# Substitutions in a nanobody modelled against NEDD8

An exposed isoleucine marked the centre of the site on the ubiquitin-like protein NEDD8, within a hydrophobic patch bordered by lysine and arginine side chains. The binder was a nanobody. All structures, and all judgements of whether binding rose, fell or held, were computed rather than measured.

Target sequence: MLIKVKTLTGKEIEIDIEPTDKVERIKERVEEKEGIPPQQQRLIYSGKQMNDEKTAADYKIQGGSVLHLVLALRGGREHQHPRNHLQAL

Starting nanobody: EVQLVESGGGVVQPGRSLRLSCAASGFTLSDYMMSWVRQAPGKGLEWIGDISVDGDTYYNPSLKSLVTISRDDSTNTLYLQMNSLRAEDTAIYYCAKFDFSSDPTQILWGKGTLVTVSS

This is the structural model for those sequences.
Amino acid sequence: MLIKVKTLTGKEIEIDIEPTDKVERIKERVEEKEGIPPQQQRLIYSGKQMNDEKTAADYKIQGGSVLHLVLALRGGREHQHPRNHLQAL
Amino acid sequence: EVQLVESGGGVVQPGRSLRLSCAASGFTLSDYMMSWVRQAPGKGLEWIGDISVDGDTYYNPSLKSLVTISRDDSTNTLYLQMNSLRAEDTAIYYCAKFDFSSDPTQILWGKGTLVTVSS
Repeated sequence: MLIKVKTLTGKEIEIDIEPTDKVERIKERVEEKEGIPPQQQRLIYSGKQMNDEKTAADYKIQGGSVLHLVLALRGGREHQHPRNHLQAL
Repeated sequence: EVQLVESGGGVVQPGRSLRLSCAASGFTLSDYMMSWVRQAPGKGLEWIGDISVDGDTYYNPSLKSLVTISRDDSTNTLYLQMNSLRAEDTAIYYCAKFDFSSDPTQILWGKGTLVTVSS
């Protein structure tokens, strides 16, 4: 089934997954397209951060579902620029 | 209007504990994923953890044993409990609201509160 992964900047990628795929596998598919290691990915669906050990079916993900990608950077720059307050730093 | 105001920062000695507050106004905290993020001097942003709309918490694995995120819906306040503080925990601490219903996703950042861990 085809799903969309949307970044905080509005970029969308489309990935093909199975309902039995673990979230960790979904992160690997995102790495193939974006080059972001799975350890730096936080995937959000319906306001919930998804657990690597659960499956797409556990979150009731369907074809056309939109997942949100947020980066969990440590010591590095985040790709998101929340302009409201970081400009004041 | 919509605001996030962090408080509770200051100078603390190593090994001590500190609880930070994030007071939200203009929206209901439990309707959004909320995060704590910090920035040490001269470094980039470091994600501390999230609290989901259903109250589940998720933490940066390197910090998991040291921090706890909680939310008080009656006072519309988010908390960060930090234990066994070290000099490397010196940073500005921010809370953030994620609005995934917006396109692009909107993030509202607080003003930050400075924590200095020093003898």

Numbering is sequential along each chain, without an antibody scheme. Target residues are labelled as such, and all others belong to the binder. Each design was built from and compared with the best so far, called the reference.

Design 1. The starting nanobody received M33L/S52D/D56E. M33 in CDR1 lay against target I44; in CDR2, S52 grazed target G47, K48 and Q49, and D56 had no lasting contact. The substitutions greatly improved predicted affinity, and this design became the reference. L33 kept the same partner and E56 remained free, while D52 met target K48 and hydrogen-bonded to the backbone of target Q49. S35 also gained a hydrogen bond to target R42. A carboxylate near the lysine plausibly helped, although no substitution was isolated.

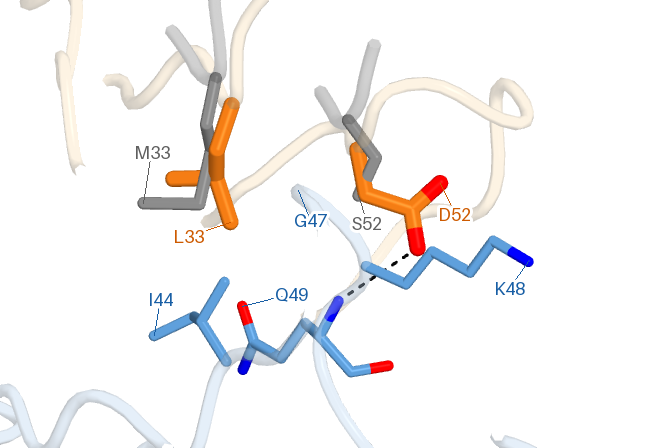
S52D and M33L beside target I44, G47, K48 and Q49, with old side chains gray, new ones orange and target residues blue. In every panel, a dashed line is a polar contact in that particular model; the description keeps to bonds found in a majority of the models.

Design 2. D52T/I107S replaced the aspartate contacting target K48 and Q49 and a CDR3 isoleucine that brushed target L8. The predicted outcome was a steep decline in binding. The variant could not be placed reliably on NEDD8, so loss of a useful negative charge was only a possible explanation.

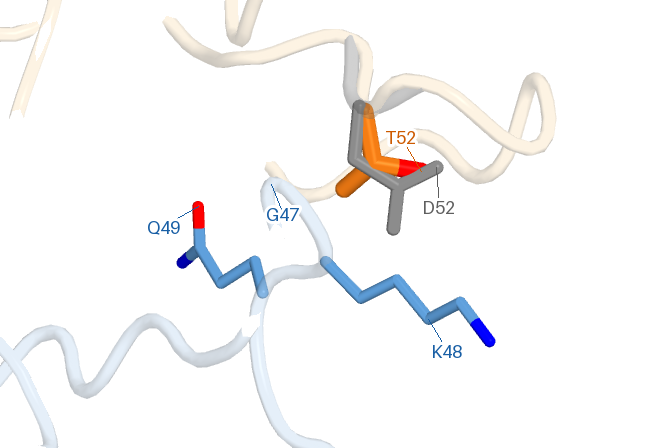
D52T, superimposed on the reference pose, near target G47, K48 and Q49.

Design 3. F100T/D103E altered CDR3, where F100 covered target I44, H68 and V70 and D103 formed a salt bridge with target K6. Relative to the reference, the modelled interaction became much weaker. No dependable binding geometry emerged. Glutamate preserved the charge, whereas threonine removed much nonpolar surface, making F100T the likelier cause.

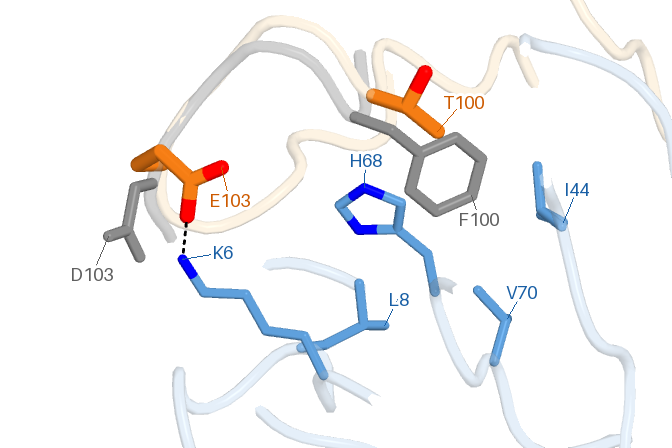
F100T and D103E with target K6, L8, I44, H68 and V70.

Design 4. Y58F/F98W exchanged two aromatic residues. Y58 in CDR2 rested on target Q49 and N51 and hydrogen-bonded to the backbone of the former; F98 in CDR3 touched target L8 and V70. Predicted engagement of the target improved, and both substitutions passed into the reference. Each new ring kept its predecessor's packing partners, but F58 lacked the hydrogen bond. That bond was apparently dispensable, though the contacts did not explain the gain.

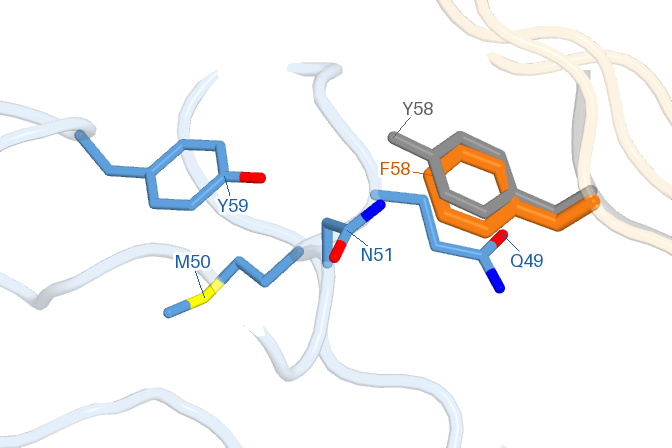
Y58F with target Q49, M50, N51 and Y59.

Design 5. V53I/W98F enlarged a CDR2 valine that touched target G47 and shared a backbone hydrogen bond with it, and restored phenylalanine where W98 met target L8 and V70. Computed binding moved upward, making this the new reference. I53 kept the backbone bond and also reached target K48, while F98 added target L89 to the tryptophan's partners. Either extension of packing could have contributed.

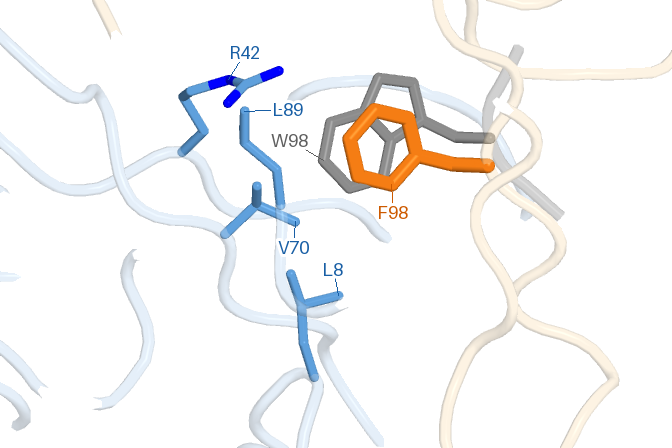
W98F with target L8, R42, V70 and L89.

Design 6. D54W/T105L replaced a CDR2 aspartate salt-bridged to target K48 and a CDR3 threonine lying against target L8. The variant was expected to bind far more weakly than the reference. Both new side chains touched the same partners, but the salt bridge was gone, as were the contacts of I53 with target K48, F98 with target L8 and W109 with target L86. Added hydrophobic bulk seemed a poor exchange for the charge pair.

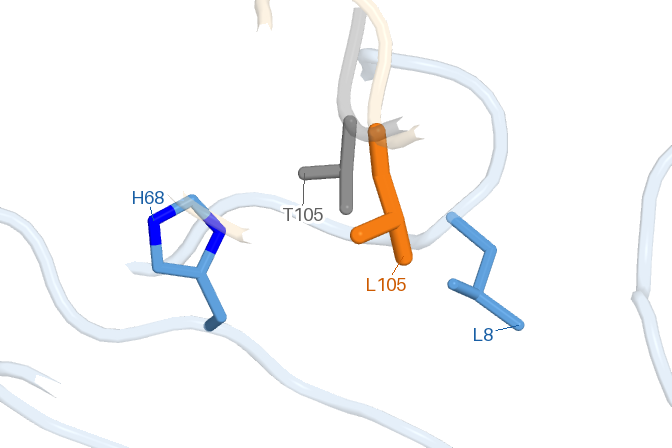
T105L beside target L8 and H68.

Design 7. F58Y/F100M/P104N changed the ring on target Q49 and N51, the ring on target I44, H68 and V70, and a CDR3 proline that skimmed target L8, T9 and G10. Together they sharply weakened predicted affinity. The binder shifted: Y58 regained its hydrogen bond, M100 traded target V70 for target L8, and N104 only grazed target H68. Despite some new CDR3 contacts, framework L45 and W47 lost their backbone bonds to target G75 and L73, suggesting a cost spread across the interface.

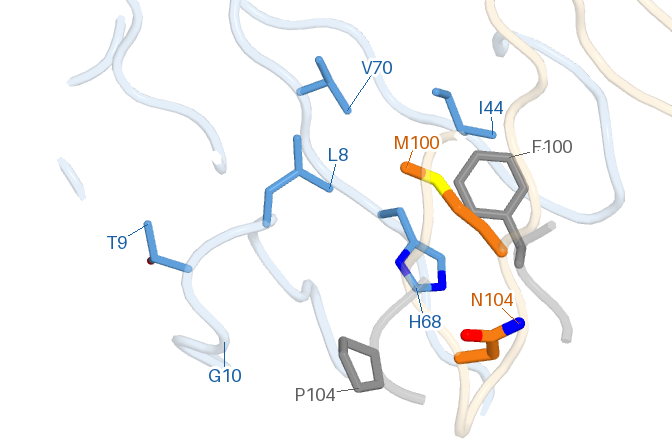
F100M and P104N with target L8, T9, G10, I44, H68 and V70.

Design 8. In S35D/D50E/F58M, the outgoing S35 of CDR1 hydrogen-bonded to target R42, D50 of CDR2 paired with that arginine and hydrogen-bonded to target Q49, and F58 covered target Q49 and N51. The computed result was a large loss of binding. Both new acids formed salt bridges with target R42, but E50 lacked the hydrogen bond, M58 missed target N51, and W47 lost its backbone bond to target L73. An extra charge pair apparently could not offset a poorer fit.

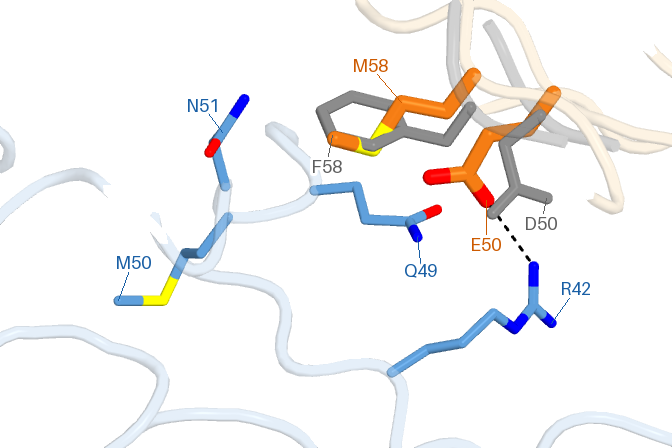
D50E and F58M with target R42, Q49, M50 and N51.

Design 9. F58Y/F100M again replaced the rings on target Q49 and N51 and on target I44, H68 and V70, this time keeping P104. The predicted interaction was far weaker than that of the reference. Y58 bonded to the backbone of target Q49, but the binder moved, M100 missed target V70, and S35, D50 and D52 lost hydrogen bonds. P104N was therefore unnecessary for a large decline. Flexible methionine may have seated the binder less well than a flat ring, although F58Y could have shared the blame.

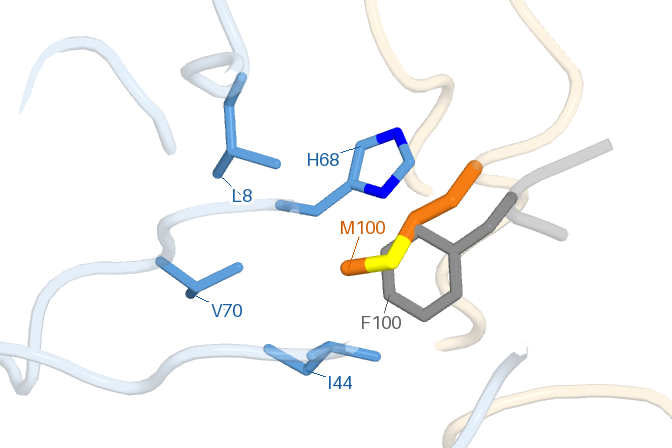
F100M with target L8, I44, H68 and V70.

Design 10. I53V/I107R shortened the residue on target G47 and K48 and put a charge where I107 lightly touched target L8 and Q87. Modelled engagement was greatly reduced. V53 no longer reached target K48, R107 scarcely met target L89, and D103 lost its salt bridge to target K6. Both lost packing and a positive charge near an already basic site were plausible causes.

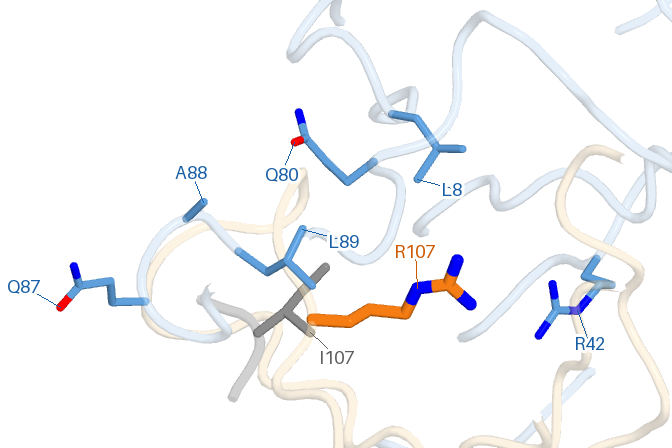
I107R with target L8, R42, Q87 and L89.

Design 11. I53V/E56D/F58Y returned three CDR2 positions to their starting residues. I53 had contacted target G47 and K48, E56 had just reached target N51, and F58 had rested on target Q49 and N51. In the model, binding moved steeply downward. V53 lost the lysine contact, D56 had no steady partner, and Y58 bonded to the backbone of target Q49 while D50 lost its hydrogen bond to that residue. The result supported the reference residues as a group without separating them.

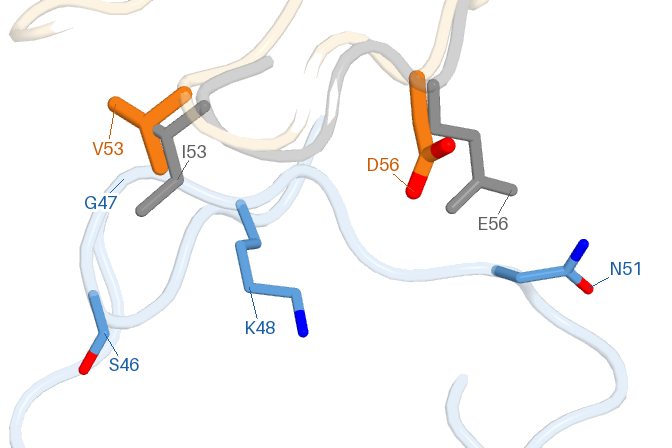
I53V and E56D with target S46, G47, K48 and N51.

Design 12. F100L/T105V placed aliphatic side chains where F100 met target I44, H68 and V70 and T105 met target L8. This variant was expected to bind much less tightly. V105 kept its partner, and L100 gained a hydrogen bond involving the backbone with target H68 but missed target V70. F98 also lost target L8. Hydrophobicity alone seemed insufficient at position 100, since leucine, like methionine, failed to span the same surface; an effect of T105V could not be excluded.

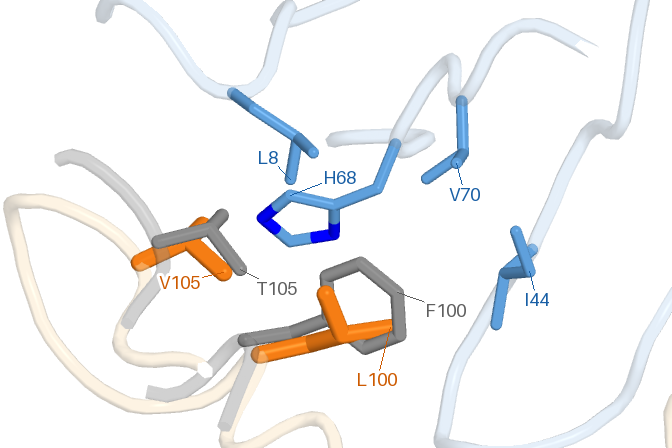
F100L and T105V with target L8, I44, H68 and V70.

Design 13. D54E/F58A/D103E lengthened the acids paired with target K48 and K6 and removed the ring from target Q49 and N51. The substitutions weakened predicted affinity. Both salt bridges survived, but A58 did not reach target N51. D50 lost its hydrogen bond to target Q49, although D52 and E56 gained contacts there. The missing ring was a likely cost, and retaining the charges may have limited the damage.

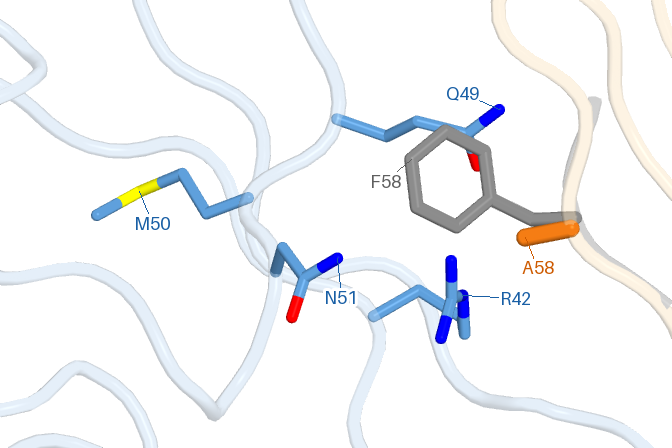
F58A with target R42, Q49, M50 and N51.

Design 14. D54P/T105F/I107E replaced the acid paired with target K48, the threonine on target L8 and the isoleucine at the edge of target L8 and Q87. The predicted outcome was a severe decline. In a shifted pose, F105 spread over target T7, L8, H68 and V70, and E107 touched target L8. However, P54 could form no salt bridge, I53 lost target K48 and F98 lost target L8. The new ring may have competed for a patch that was already occupied.

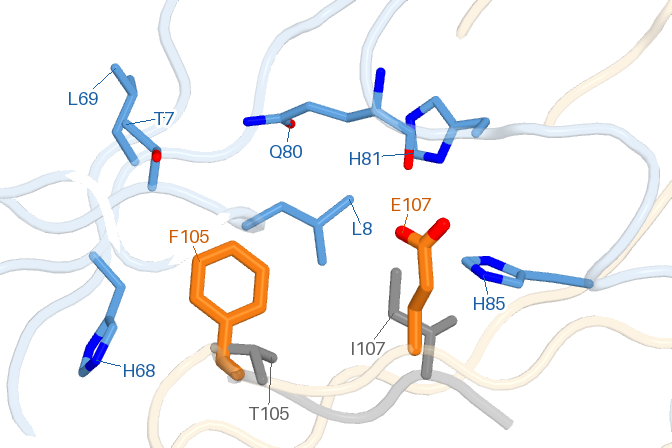
T105F and I107E with target T7, L8, H68 and L69.

Design 15. L33I/F100R changed a leucine in glancing contact with target R42, I44 and Q49 and the phenylalanine over target I44, H68 and V70. Relative to the reference, the computed interaction became far weaker. The complex was too uncertain for contacts to be assigned, but placing a charged arginine against a largely nonpolar patch was probably the more disruptive change.

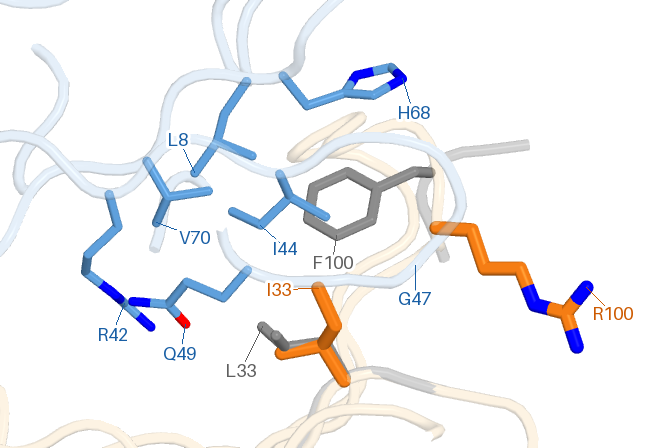
F100R and L33I, superimposed on the reference pose, with target R42, I44, Q49, H68 and V70.

Design 16. F58E/F98H introduced polar residues in place of the rings on target Q49 and N51 and on target L8, V70 and L89. Predicted engagement fell far below that of the reference. No reliable arrangement of the two proteins was obtained. Both substitutions presumably sacrificed nonpolar packing and added groups that were costlier to remove from water.

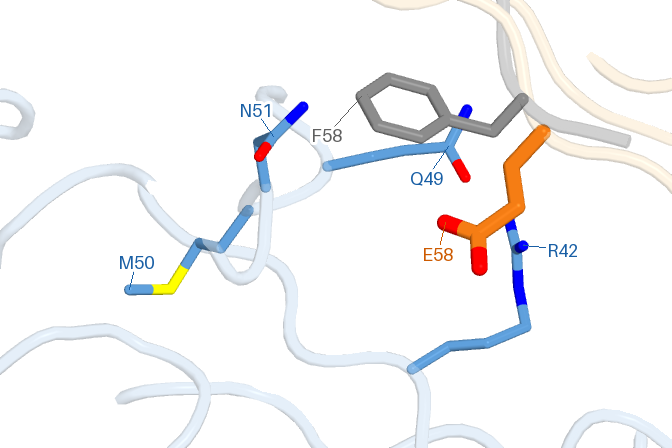
F58E with target R42, Q49, M50 and N51.

Design 17. S35K/D52G replaced the serine bonded to target R42 and the aspartate engaging target K48 and Q49. Modelled binding moved sharply downward, and the position of the nanobody became uncertain. Lysine could have been repelled by the target arginine, while glycine removed an acid from beside the target lysine and may have loosened CDR2.

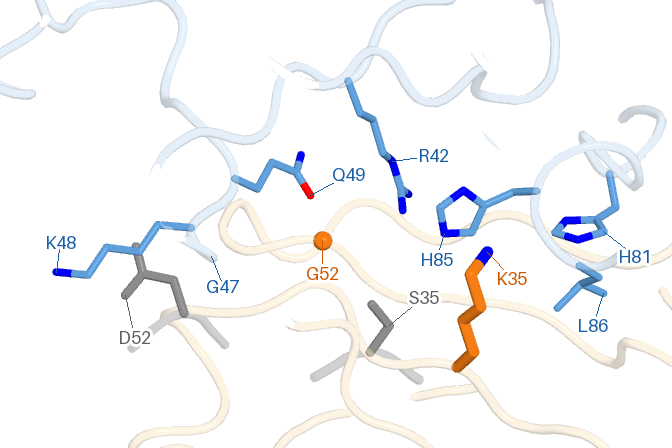
S35K and D52G with target R42, G47, K48 and Q49.

Design 18. S35W/I53Y put large aromatic residues where S35 bonded to target R42 and I53 lay along target G47 and K48. The variant was expected to bind much more weakly. It gave no trustworthy pose from which to read contacts. Crowding was a reasonable inference, particularly where tryptophan replaced the small serine.

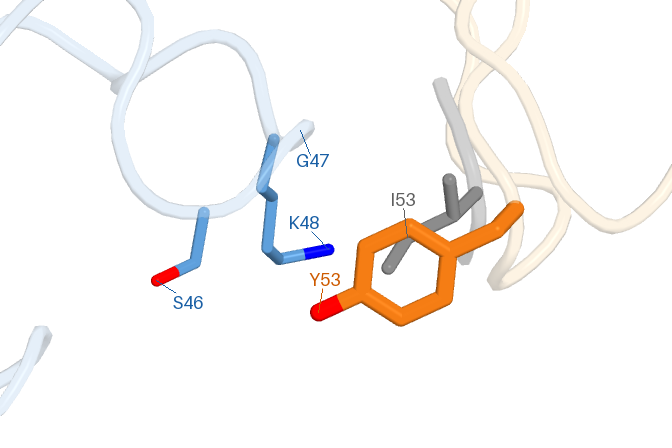
I53Y beside target S46, G47 and K48.

Design 19. D50M/D52N/F98S neutralised the acids facing target R42, K48 and Q49 and removed the ring on target L8, V70 and L89. These changes greatly weakened predicted affinity, and no well-defined complex remained. Charge complementarity and hydrophobic packing probably both suffered, in unknown proportions.

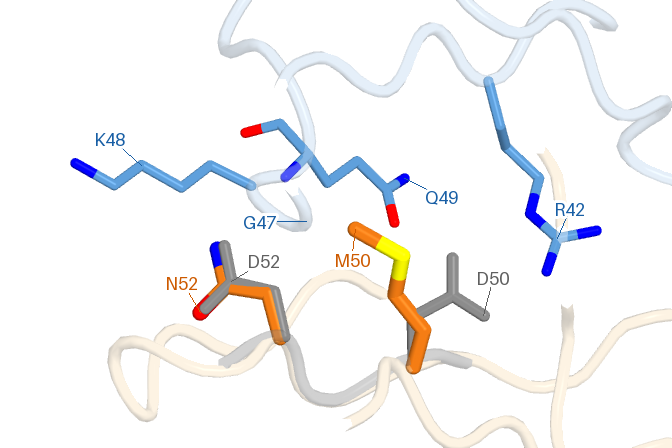
D50M and D52N, superimposed on the reference pose, with target R42, G47, K48 and Q49.

The best design overall was design 5, which differed from the start by M33L/S52D/V53I/D56E/Y58F. It was predicted to bind far better than the starting nanobody, and its interface was modelled with confidence.

Final nanobody: EVQLVESGGGVVQPGRSLRLSCAASGFTLSDYLMSWVRQAPGKGLEWIGDIDIDGETFYNPSLKSLVTISRDDSTNTLYLQMNSLRAEDTAIYYCAKFDFSSDPTQILWGKGTLVTVSS

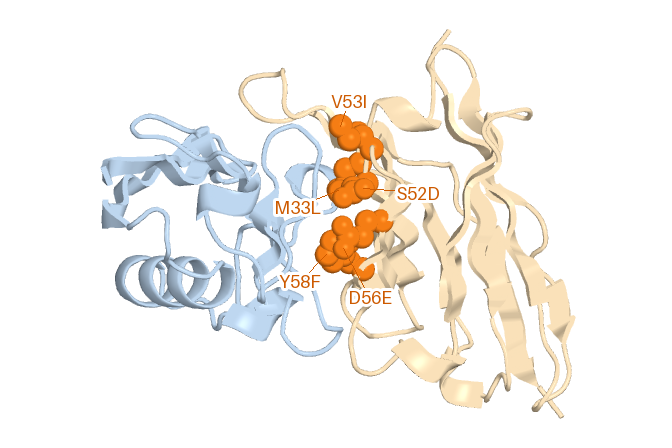
The whole final complex, with NEDD8 pale blue, the nanobody pale orange and side chains that differ from the start as orange spheres.

The predictions favored a binder that covered the hydrophobic patch with aromatic rings and met its basic rim with acids. F100 spanned target I44, H68 and V70, while F98 covered target L8, V70 and L89, with the small T105 also on target L8. Tryptophan at position 98 appeared in an improved design too. Around the rim, D50, D54 and D103 paired with target R42, K48 and K6, respectively, supported by the small, polar S35 at target R42 and by D52 at target K48 and Q49. Along the target loop from G47 to N51, the favored combination included aliphatic I53 and aromatic F58. The framework completed the interface: L45 and W47 made backbone bonds to target G75 and L73, E46 touched target R74, and V37, L45 and W109 gathered around target L89.

The predictions disfavored designs that replaced F100, put polar residues at position 98, neutralised the CDR2 aspartates, enlarged position 35 or 105, or placed a charge at position 107. Because the substitutions always came in groups, these preferences were firmer for combinations than for single residues. Preserving the fit of the whole interface was generally favored over adding one more salt bridge, hydrogen bond or hydrophobic contact.